Editing a nanobody against a putative pre-16S rRNA nuclease

The target is a bacterial protein annotated as a putative pre-16S rRNA nuclease, possibly just one domain of it.

Target sequence: MRRIIGIDFGLSKVGVAISDPSGIISMPLEVIRYKEQKDLVKSLKKIALEKNVKTLVIGYPLNMNYKENNMTEIIDKFKIIMEKNDFEIYLEDERLSSEYAKKIMRQQNIKTGKNKEMVDVLAASIILQTYLDRKK

Starting nanobody (VHH), 119 residues: QVQLVESGGGLVQAGGTLKLSCAASGSTFPFYRMAWYRQAPGKQRELVASIFLDRMIYYADSVKGRFTISKDNAENTLYLRMNSLKPEDTAVYYCKAQQLGGGGLESYWGQGTQVTVSS

Folding the sequences together gives this model.
């Protein structure tokens, strides 16, 4: 079974998670930092080749306020670019994933401000796990 | 020096109940996922149940409705309550814990506890 990548999309960095080989559980993988979108695309293509991935699950702020509508436009454009690069793209509601990751880290005595990368990879893992659980 | 120690295995008749425990010690970071795996003779190790971020619970189809995973954060102990046991549940059961440490993703396994279900 091909592995699946989950993405917590951000303007200067993205959190990346990956499914286990059986497609049941999500695992944090890394944070990709980038300045230009072309560099993000290149990094994702490299990971996808190495891990044999063709499917990306991207967090998407459905039913959002004005501020999140701007992010959905950016994600829509990113989706089109990745589809042109031969990826299958699914969008997953992320409204609560980042806040939920922050809540868990606080409950486990991890400061969110100094551990922003951990929040990003956990949010990506939540996004991917939600998709995997729904797909089963 | 994270250590996971499973207990609660044993011999039980079909239809019986067991409760497995996995005591975790030596961790300076919280575990974002804990899980039970099992390995029957001649088979590959398989995921039985998982709890992710203390909220998202998975069960394998073969155990759904019969097994219950739970976690006691105060005692740092993972549990698996196994009801209506079948001979097919005979296996060594392993606890797995995952954390984000200073160097990234870290995974730990226990040594396992034997569960034998007689017909």
């Amino acid at each position: 079974m091909r592995r699946i990548i989950g993405i917590d999309f951000g303007l200067s960095k993205v959190g990346v998670a990956i499914s286990d080989p059986s497609g049941i559980i999500s695992m944090p993988l890394e944070v990709i930092r980038y300045k230009e979108q072309k560099d993000l695309v290149k990094s994702l293509k490299k990971i996808a080749l190495e891990k044999n991935v063709k499917t990306l699950v991207i967090g998407y702020p459905l039913n959002m306020n004005y501020k999140e509508n701007n992010m959905t436009e950016i994600i829509d454009k990113f989706k089109i670019i990745m589809e042109k690069n031969d990826f299958e793209i699914y969008l997953e509601d992320e409204r609560l994933s980042s806040e939920y990751a922050k809540k868990i880290m606080r409950q486990q005595n991890i400061k969110t401000g100094k551990n922003k990368e951990m929040v990003d990879v956990l949010a990506a893992s939540i996004i991917l796990q939600t998709y995997l659980d729904r797909k089963k | 020096q994270v250590q996971l120690v499973e207990s609660g295995g044993g011999l039980v008749q079909a239809g019986g109940t067991l409760k497995l425990s996995c005591a975790a010690s030596g961790s300076t970071f919280p575990f974002y996922r804990m899980a039970w795996y099992r390995q029957a003779p001649g088979k590959q190790r398989e995921l039985v149940a998982s709890i992710f971020l203390d909220r998202m619970i998975y069960y394998a189809d073969s155990v759904k409705g019969r097994f219950t995973i739970s976690k006691d954060n105060a005692e740092n102990t993972l549990y698996l309550r196994m009801n209506s046991l079948k001979p097919e549940d005979t296996a060594v059961y392993y606890c797995k814990a995952q954390q984000l440490g200073g160097g990234g993703l870290e995974s730990y396994w226990g040594q396992g506890t034997q569960v034998t279900v007689s017909s």

Numbering runs sequentially along each chain, without an antibody scheme. The target's site combines a helical face (including Y100, I104, Q108, M118, L122, I126 and Q129) with a mostly strand segment from I24 to L29. All structures and binding effects here come from computation, not measurement. The starting design is the first running best.

I'm deciding whether to order the P30→F + L105→V variant. Does it bind better or worse than the running best?

Prediction: Much worse. The binder's P30, in CDR1, rests on target Q108, and its L105, in CDR3, grazes target P28. The variant has no reliable pose, so its contacts cannot explain the drop.

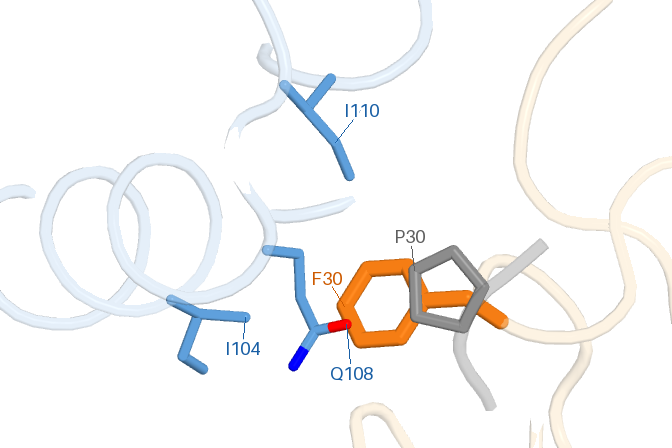
P30→F near target I104, Q108 and I110, with the old side chain gray, the new one orange and target residues blue. Each close-up shows one of several predicted models, with close polar atoms joined by dashes; the text goes by what most predictions agree on, which may be fewer bonds.

If P30→Y + R33→S + F52→I were made, would binding suffer?

Prediction: Yes, severely, and no dependable pose emerges. The binder's R33 (CDR1) packs on target I25 and hydrogen-bonds to Q129, while its F52 (CDR2) covers target S125, I126 and Q129. Shrinking both plausibly strips support from Q129, though the tyrosine could also contribute.

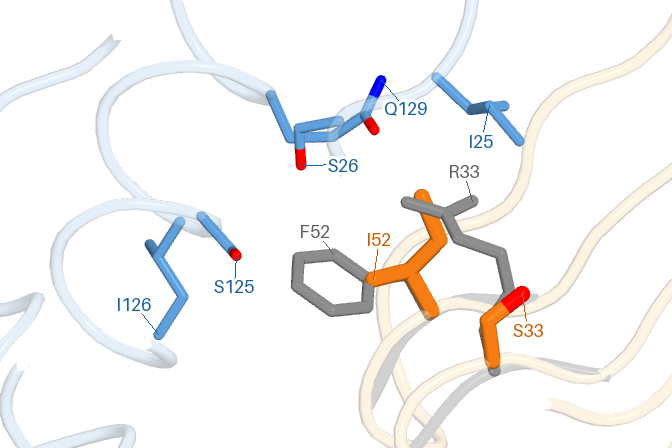
F52→I + R33→S laid onto the earlier pose, near target I25, I126 and Q129.

Is T28→I + P30→F + G102→P likely to make the binder stickier?

Prediction: Yes, likely stickier. The binder's F30 reaches target I104 as well as Q108, while its I28 has no steady contact and its P102 only brushes target K114. The pose shifts: binder L105 settles on target P28 and M118, as binder L53 leaves target I104 and binder L100 leaves target P28. Extra hydrophobic packing may help, but F30 also appeared in the first variant, so context matters. All three edits carry forward.

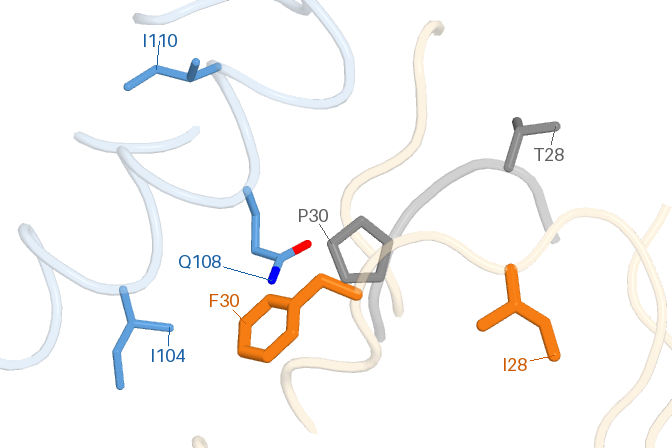
P30→F + T28→I, with target I104, Q108 and I110.

Does the F30→Y + L53→V variant show enhanced affinity over the running best?

Prediction: Yes, enhanced. The binder's Y30 keeps target I104 but gives up Q108. In CDR2, leucine 53 packed only on target I126, whereas valine meets Y100, I104 and I126. The compact branched side chain may fit more snugly between these helical residues, although its effect is not isolated. Both edits carry forward.

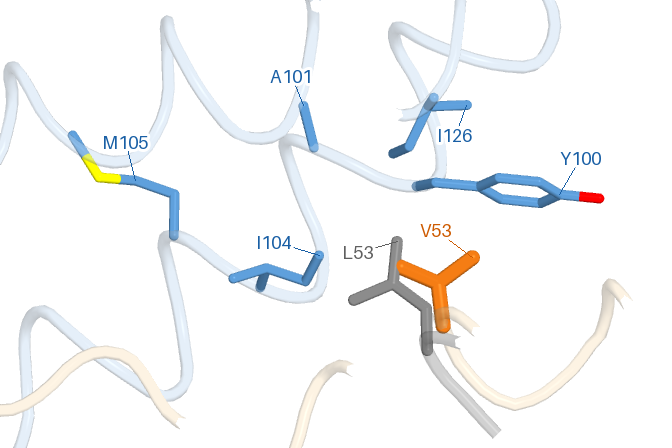
L53→V among target Y100, I104 and I126.

Does R33→L + L100→I leave binding intact?

Prediction: No, it badly impairs binding, leaving no trustworthy pose. Leucine cannot supply the hydrogen bond from the binder's R33 to target Q129. Isoleucine also reshapes binder position 100, in CDR3, which lay against target M118. Either could be responsible.

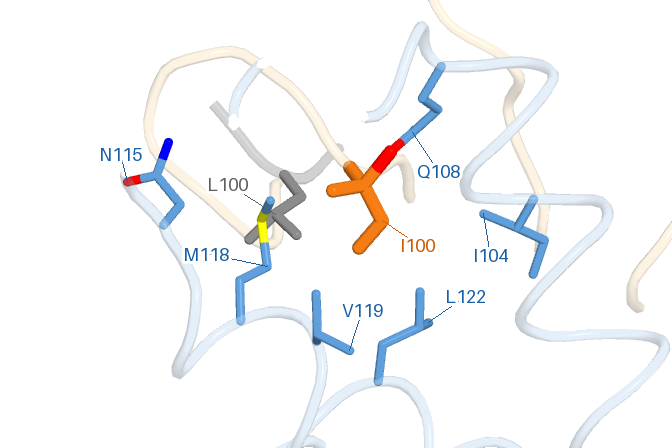
L100→I near target M118 and L122.

May I ask whether Y32→D + Y58→E is bad news for binding?

Prediction: Yes, very bad news, with no convincing placement of the binder. Its Y32 (CDR1) lay on target P28 and L122, and its Y58 (CDR2) on target I24. These nonpolar partners probably offer nothing to repay the cost of pulling an acidic group out of water.

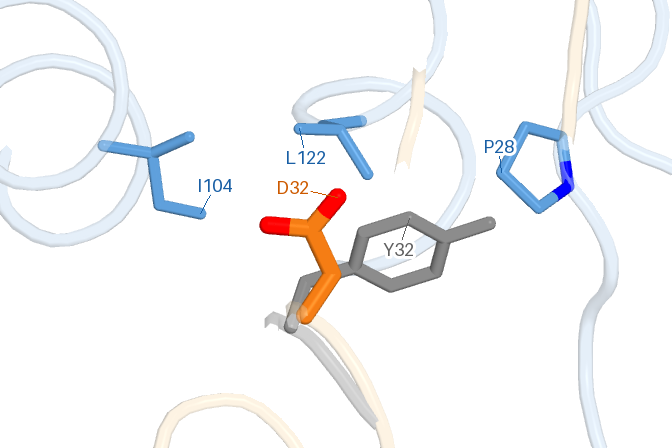
Y32→D laid onto the earlier pose, beside target P28 and L122.

Would a Y30→P + V53→L + Q98→E + Q99→S variant bind better or worse than the running best?

Prediction: Much worse. In a shifted pose, the binder's P30 meets target Q108 and I110 instead of I104, and its L53 lacks valine's contact with target Y100. Binder positions 98 and 99 have no steady contact before or after. Restoring the starting residues at 30 and 53 may undo earlier gains, though the CDR3 edits could act indirectly.

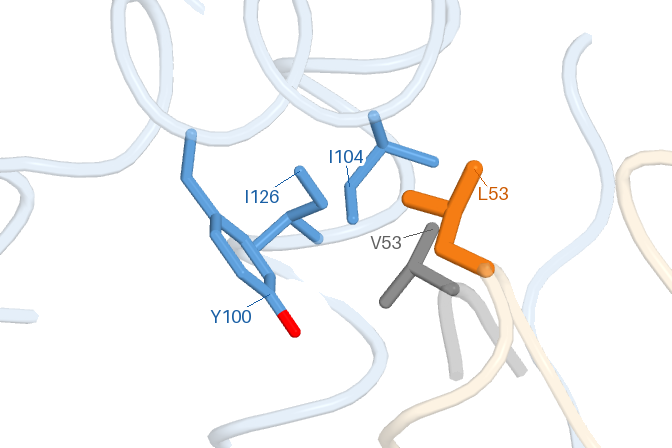
V53→L beside target Y100, I104 and I126.

If M56→Q + L100→H + G104→Q were made, would binding suffer?

Prediction: Yes, greatly, and the pose becomes uncertain. The binder's M56 (CDR2) packed on target Q129 and T130, its L100 on target M118, and its G104 skimmed target N115. Polar replacements may weaken the packing, and losing glycine may restrict the CDR3 loop.

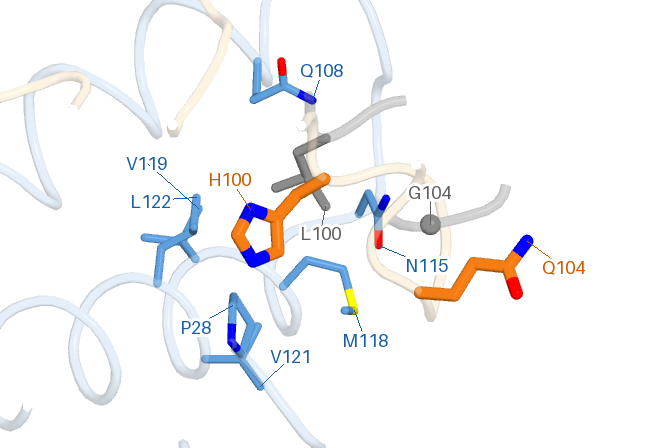
L100→H + G104→Q laid onto the earlier pose, near target N115, M118 and L122.

Is Y30→F + Q98→F + L105→I + S107→D likely to make the binder stickier?

Prediction: Yes, likely stickier. The pose shifts, and where the binder's Y30 met only target I104, F30 nestles among I104, M105, Q108, I110, M118 and L122. A ring without a hydroxyl plausibly suits this largely nonpolar pocket. In CDR3, F98 gains target I25, I105 holds target P28 while trading M118 for L29, and D107 has no steady partner. The binder's V53 also gains a backbone hydrogen bond to target Y100. The four edits share the credit and carry forward.

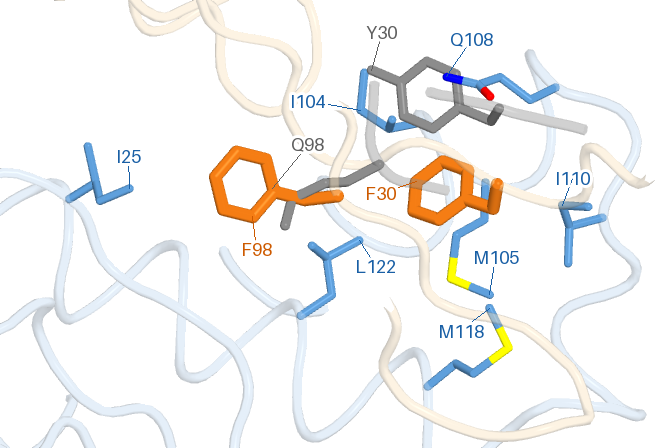
Y30→F + Q98→F, with target I25, I104, M105, I110, M118 and L122.

Does the Y32→R + R55→I variant show enhanced affinity?

Prediction: No, sharply diminished, with no reliable pose. The binder's Y32 packed on target P28 and L122, and its R55 (CDR2) on target Y100. Both aspartate and arginine at 32 have now accompanied large losses, suggesting that charge is unwelcome there, though neither was tried alone.

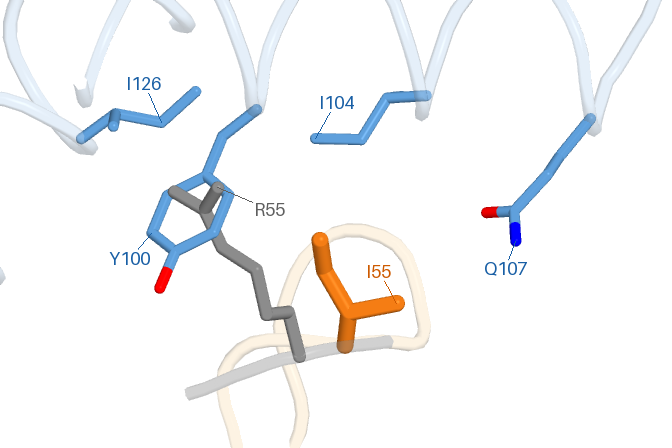
R55→I near target Y100 and I104.

Does F29→L + F31→V + F52→D + D54→T leave binding intact?

Prediction: No, it severely impairs binding, and no clear pose remains. The binder's F31 and D54 only grazed target Q108, but its F29 (CDR1) lay on target I110 and M118, and its F52 spanned target L122, S125, I126 and Q129. Replacing that broad ring with a small acid is the leading suspect.

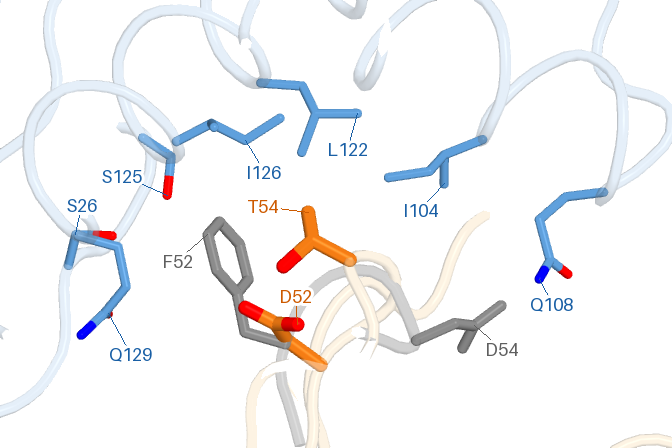
F52→D + D54→T, with target Q108, L122, I126 and Q129.

Is R33→S + D54→H bad news for binding?

Prediction: Yes, very bad news. The binder's R33 packed on target I25 and hydrogen-bonded to both Q129 and the S26 backbone, whereas serine just brushes I25. Binder H54 gains a hydrogen bond to target Q108, but binder Y32 and F52 lose target L122, and binder V53 loses its bond to target Y100. The long arginine appears to brace the surrounding interface.

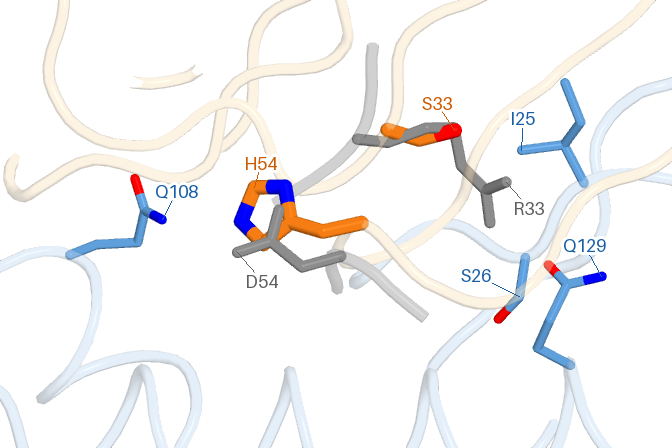
R33→S + D54→H, with target I25, S26, Q108 and Q129.

Before I order F98→N + I105→E, does it bind better or worse than the running best?

Prediction: Much worse. The binder's N98 meets target P28 instead of I25, and its E105 trades target P28 for M27 and forms a salt bridge with K51. The pose shifts, taking binder Y32 off target P28 and L122, and binder F52 off target I126. Neither the bridge nor new packing by binder F31 seems to compensate.

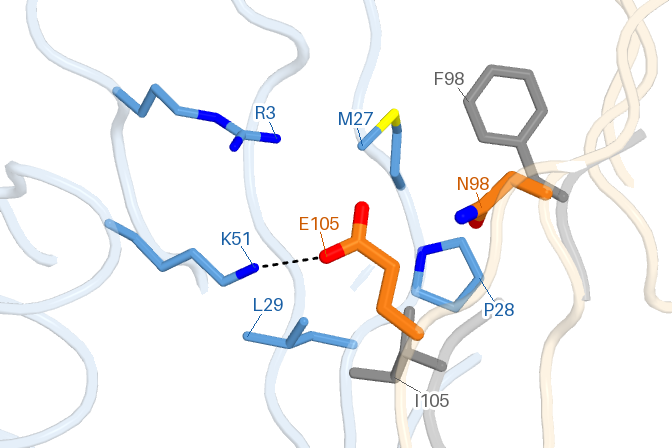
I105→E + F98→N near target M27, P28, L29 and K51, with the old binder laid onto the new pose.

If F31→E + I105→R were made, would binding suffer?

Prediction: Yes, binding would suffer. The binder's E31 swaps a glancing contact with target Q108 for a salt bridge with K111, and its R105 lies on target M27 and P28, leaving L29. Binder F30 loses target I104 and Q108, and binder V53 loses target L122. Again, an added salt bridge appears to be worth less than the packing given up.

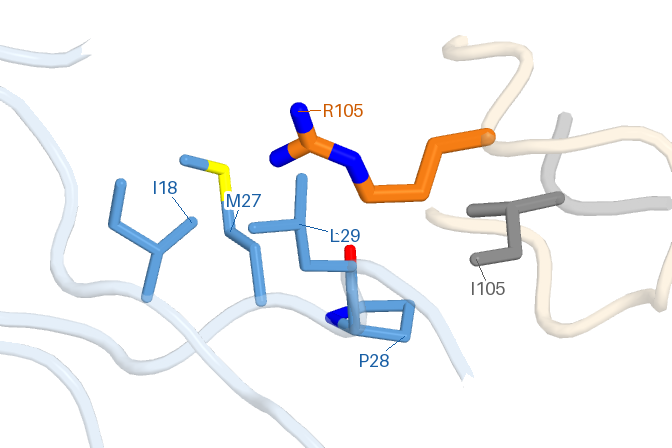
I105→R beside target M27, P28 and L29.

Is F29→R + S50→E + F52→H + Y58→R likely to make the binder stickier?

Prediction: No, likely far less sticky, with no dependable pose. The binder's F29 lay on target I110 and M118, its F52 on the helix around target I126, and its Y58 on target I24, while its S50 skimmed target I25. Charged or polar groups probably suit these mostly greasy surfaces poorly.

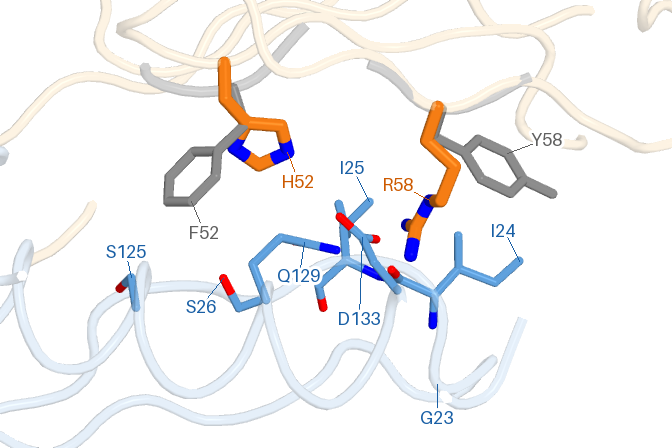
F52→H + Y58→R laid onto the earlier pose, near target I24, S125 and Q129.

Does the F30→Y + R33→L + R55→F + L100→D variant show enhanced affinity?

Prediction: No, greatly diminished, and the binder cannot be placed with confidence. It loses the hydrogen-bonding side chain of R33 and puts an acid where its L100 packed on target P28, M118, V121 and L122. These seem likelier causes than Y30, which featured in an earlier improvement, while the effect of F55 near target Y100 is unclear.

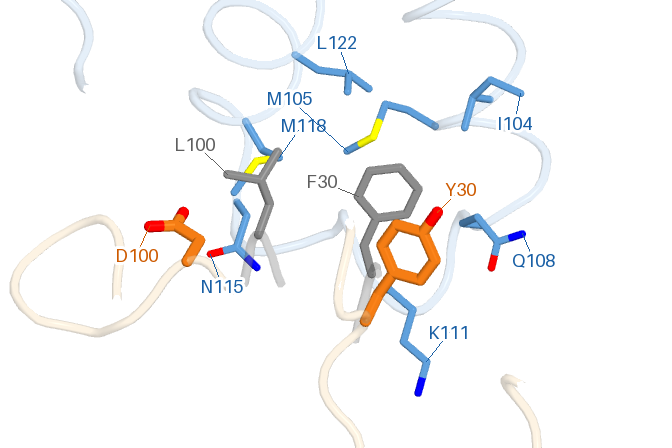
F30→Y + L100→D, with target I104, M105, M118 and L122.

Does F52→W + V53→I + R55→V leave binding intact?

Prediction: No, it strongly impairs binding. The binder's W52 keeps target S125 and I126 but loses L122 and Q129. Its I53 meets only target A101 and I104, without the backbone bond to target Y100, although its V55 still touches that tyrosine. The pose shifts, and binder L100 leaves target P28 and V121. Extra bulk at 52 and 53 may pry the surfaces apart.

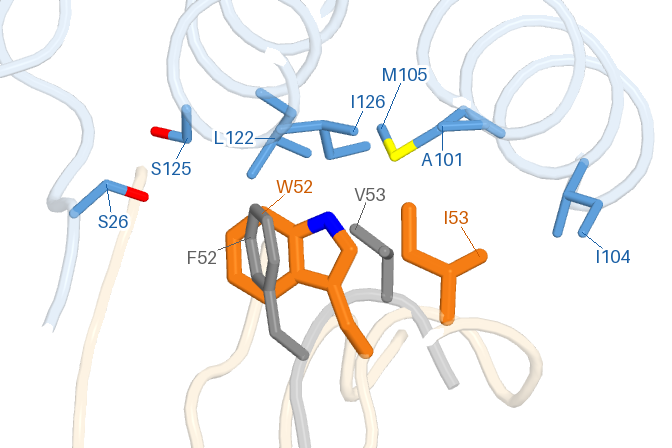
F52→W + V53→I, with target A101, I104, L122, S125 and I126.

Would F31→Q + R33→I + V53→Y + Y58→M be bad news for binding?

Prediction: Yes, very bad news. The binder adopts a different pose: its Y53 abandons the helices for target R3, M27 and L29, and its M58 moves from target I24 to N115 and M118. Its Q31 and I33 land on target M27 and P28, respectively. Losing the arginine's hydrogen bonds and crowding position 53 plausibly make the earlier arrangement untenable.

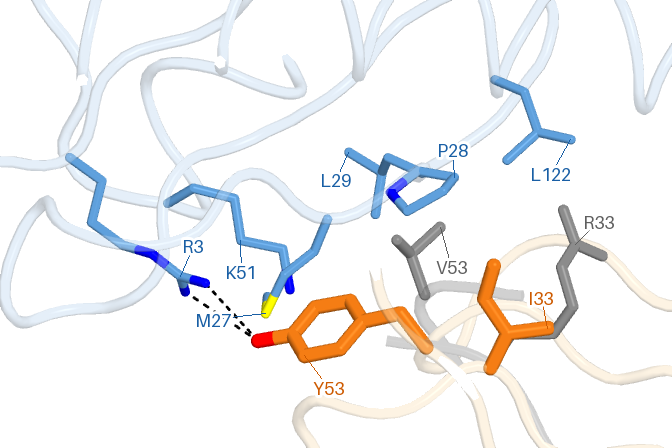
V53→Y + R33→I near target R3, M27, P28 and L29, with the old binder laid onto the new pose.

The overall best is the Y30→F + Q98→F + L105→I + S107→D variant. It has a confidently modelled interface and is predicted to bind far better than the start, from which it differs by T28→I + P30→F + L53→V + Q98→F + G102→P + L105→I + S107→D.

Final sequence: QVQLVESGGGLVQAGGTLKLSCAASGSIFFFYRMAWYRQAPGKQRELVASIFVDRMIYYADSVKGRFTISKDNAENTLYLRMNSLKPEDTAVYYCKAFQLGPGGIEDYWGQGTQVTVSS

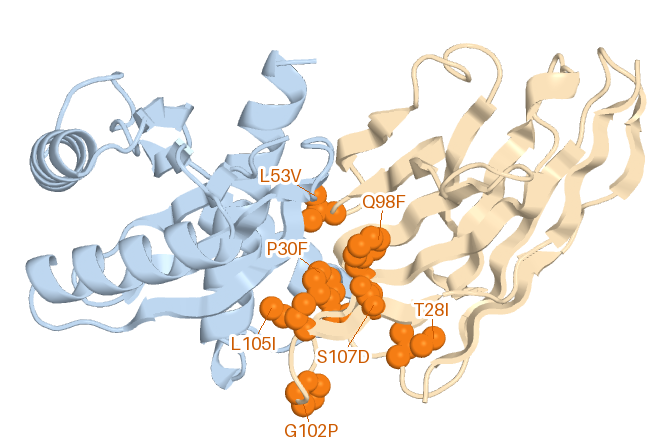
The whole final complex, with the target pale blue, the binder pale orange and side chains that differ from the start as orange spheres.

The predictions favor close hydrophobic packing on the target's helices: phenylalanine at binder position 30 in the pocket between target I104 and M118, another beside it at 29, phenylalanine at 52 across target L122 to Q129, a compact valine at 53 by target Y100, and leucine at 100 against target M118 and L122. Along target I24 to L29, they favor aromatic rings at binder positions 32, 58 and 98 and an aliphatic side chain at 105. The main polar anchor is binder R33, linking target Q129 and the S26 backbone, and every variant lacking it is predicted to bind far worse.

The predictions argue against putting charges on these nonpolar patches, adding bulk at binder positions 52 and 53, or trading packing for a peripheral salt bridge. Because every variant combines edits, these preferences are inferences about individual positions.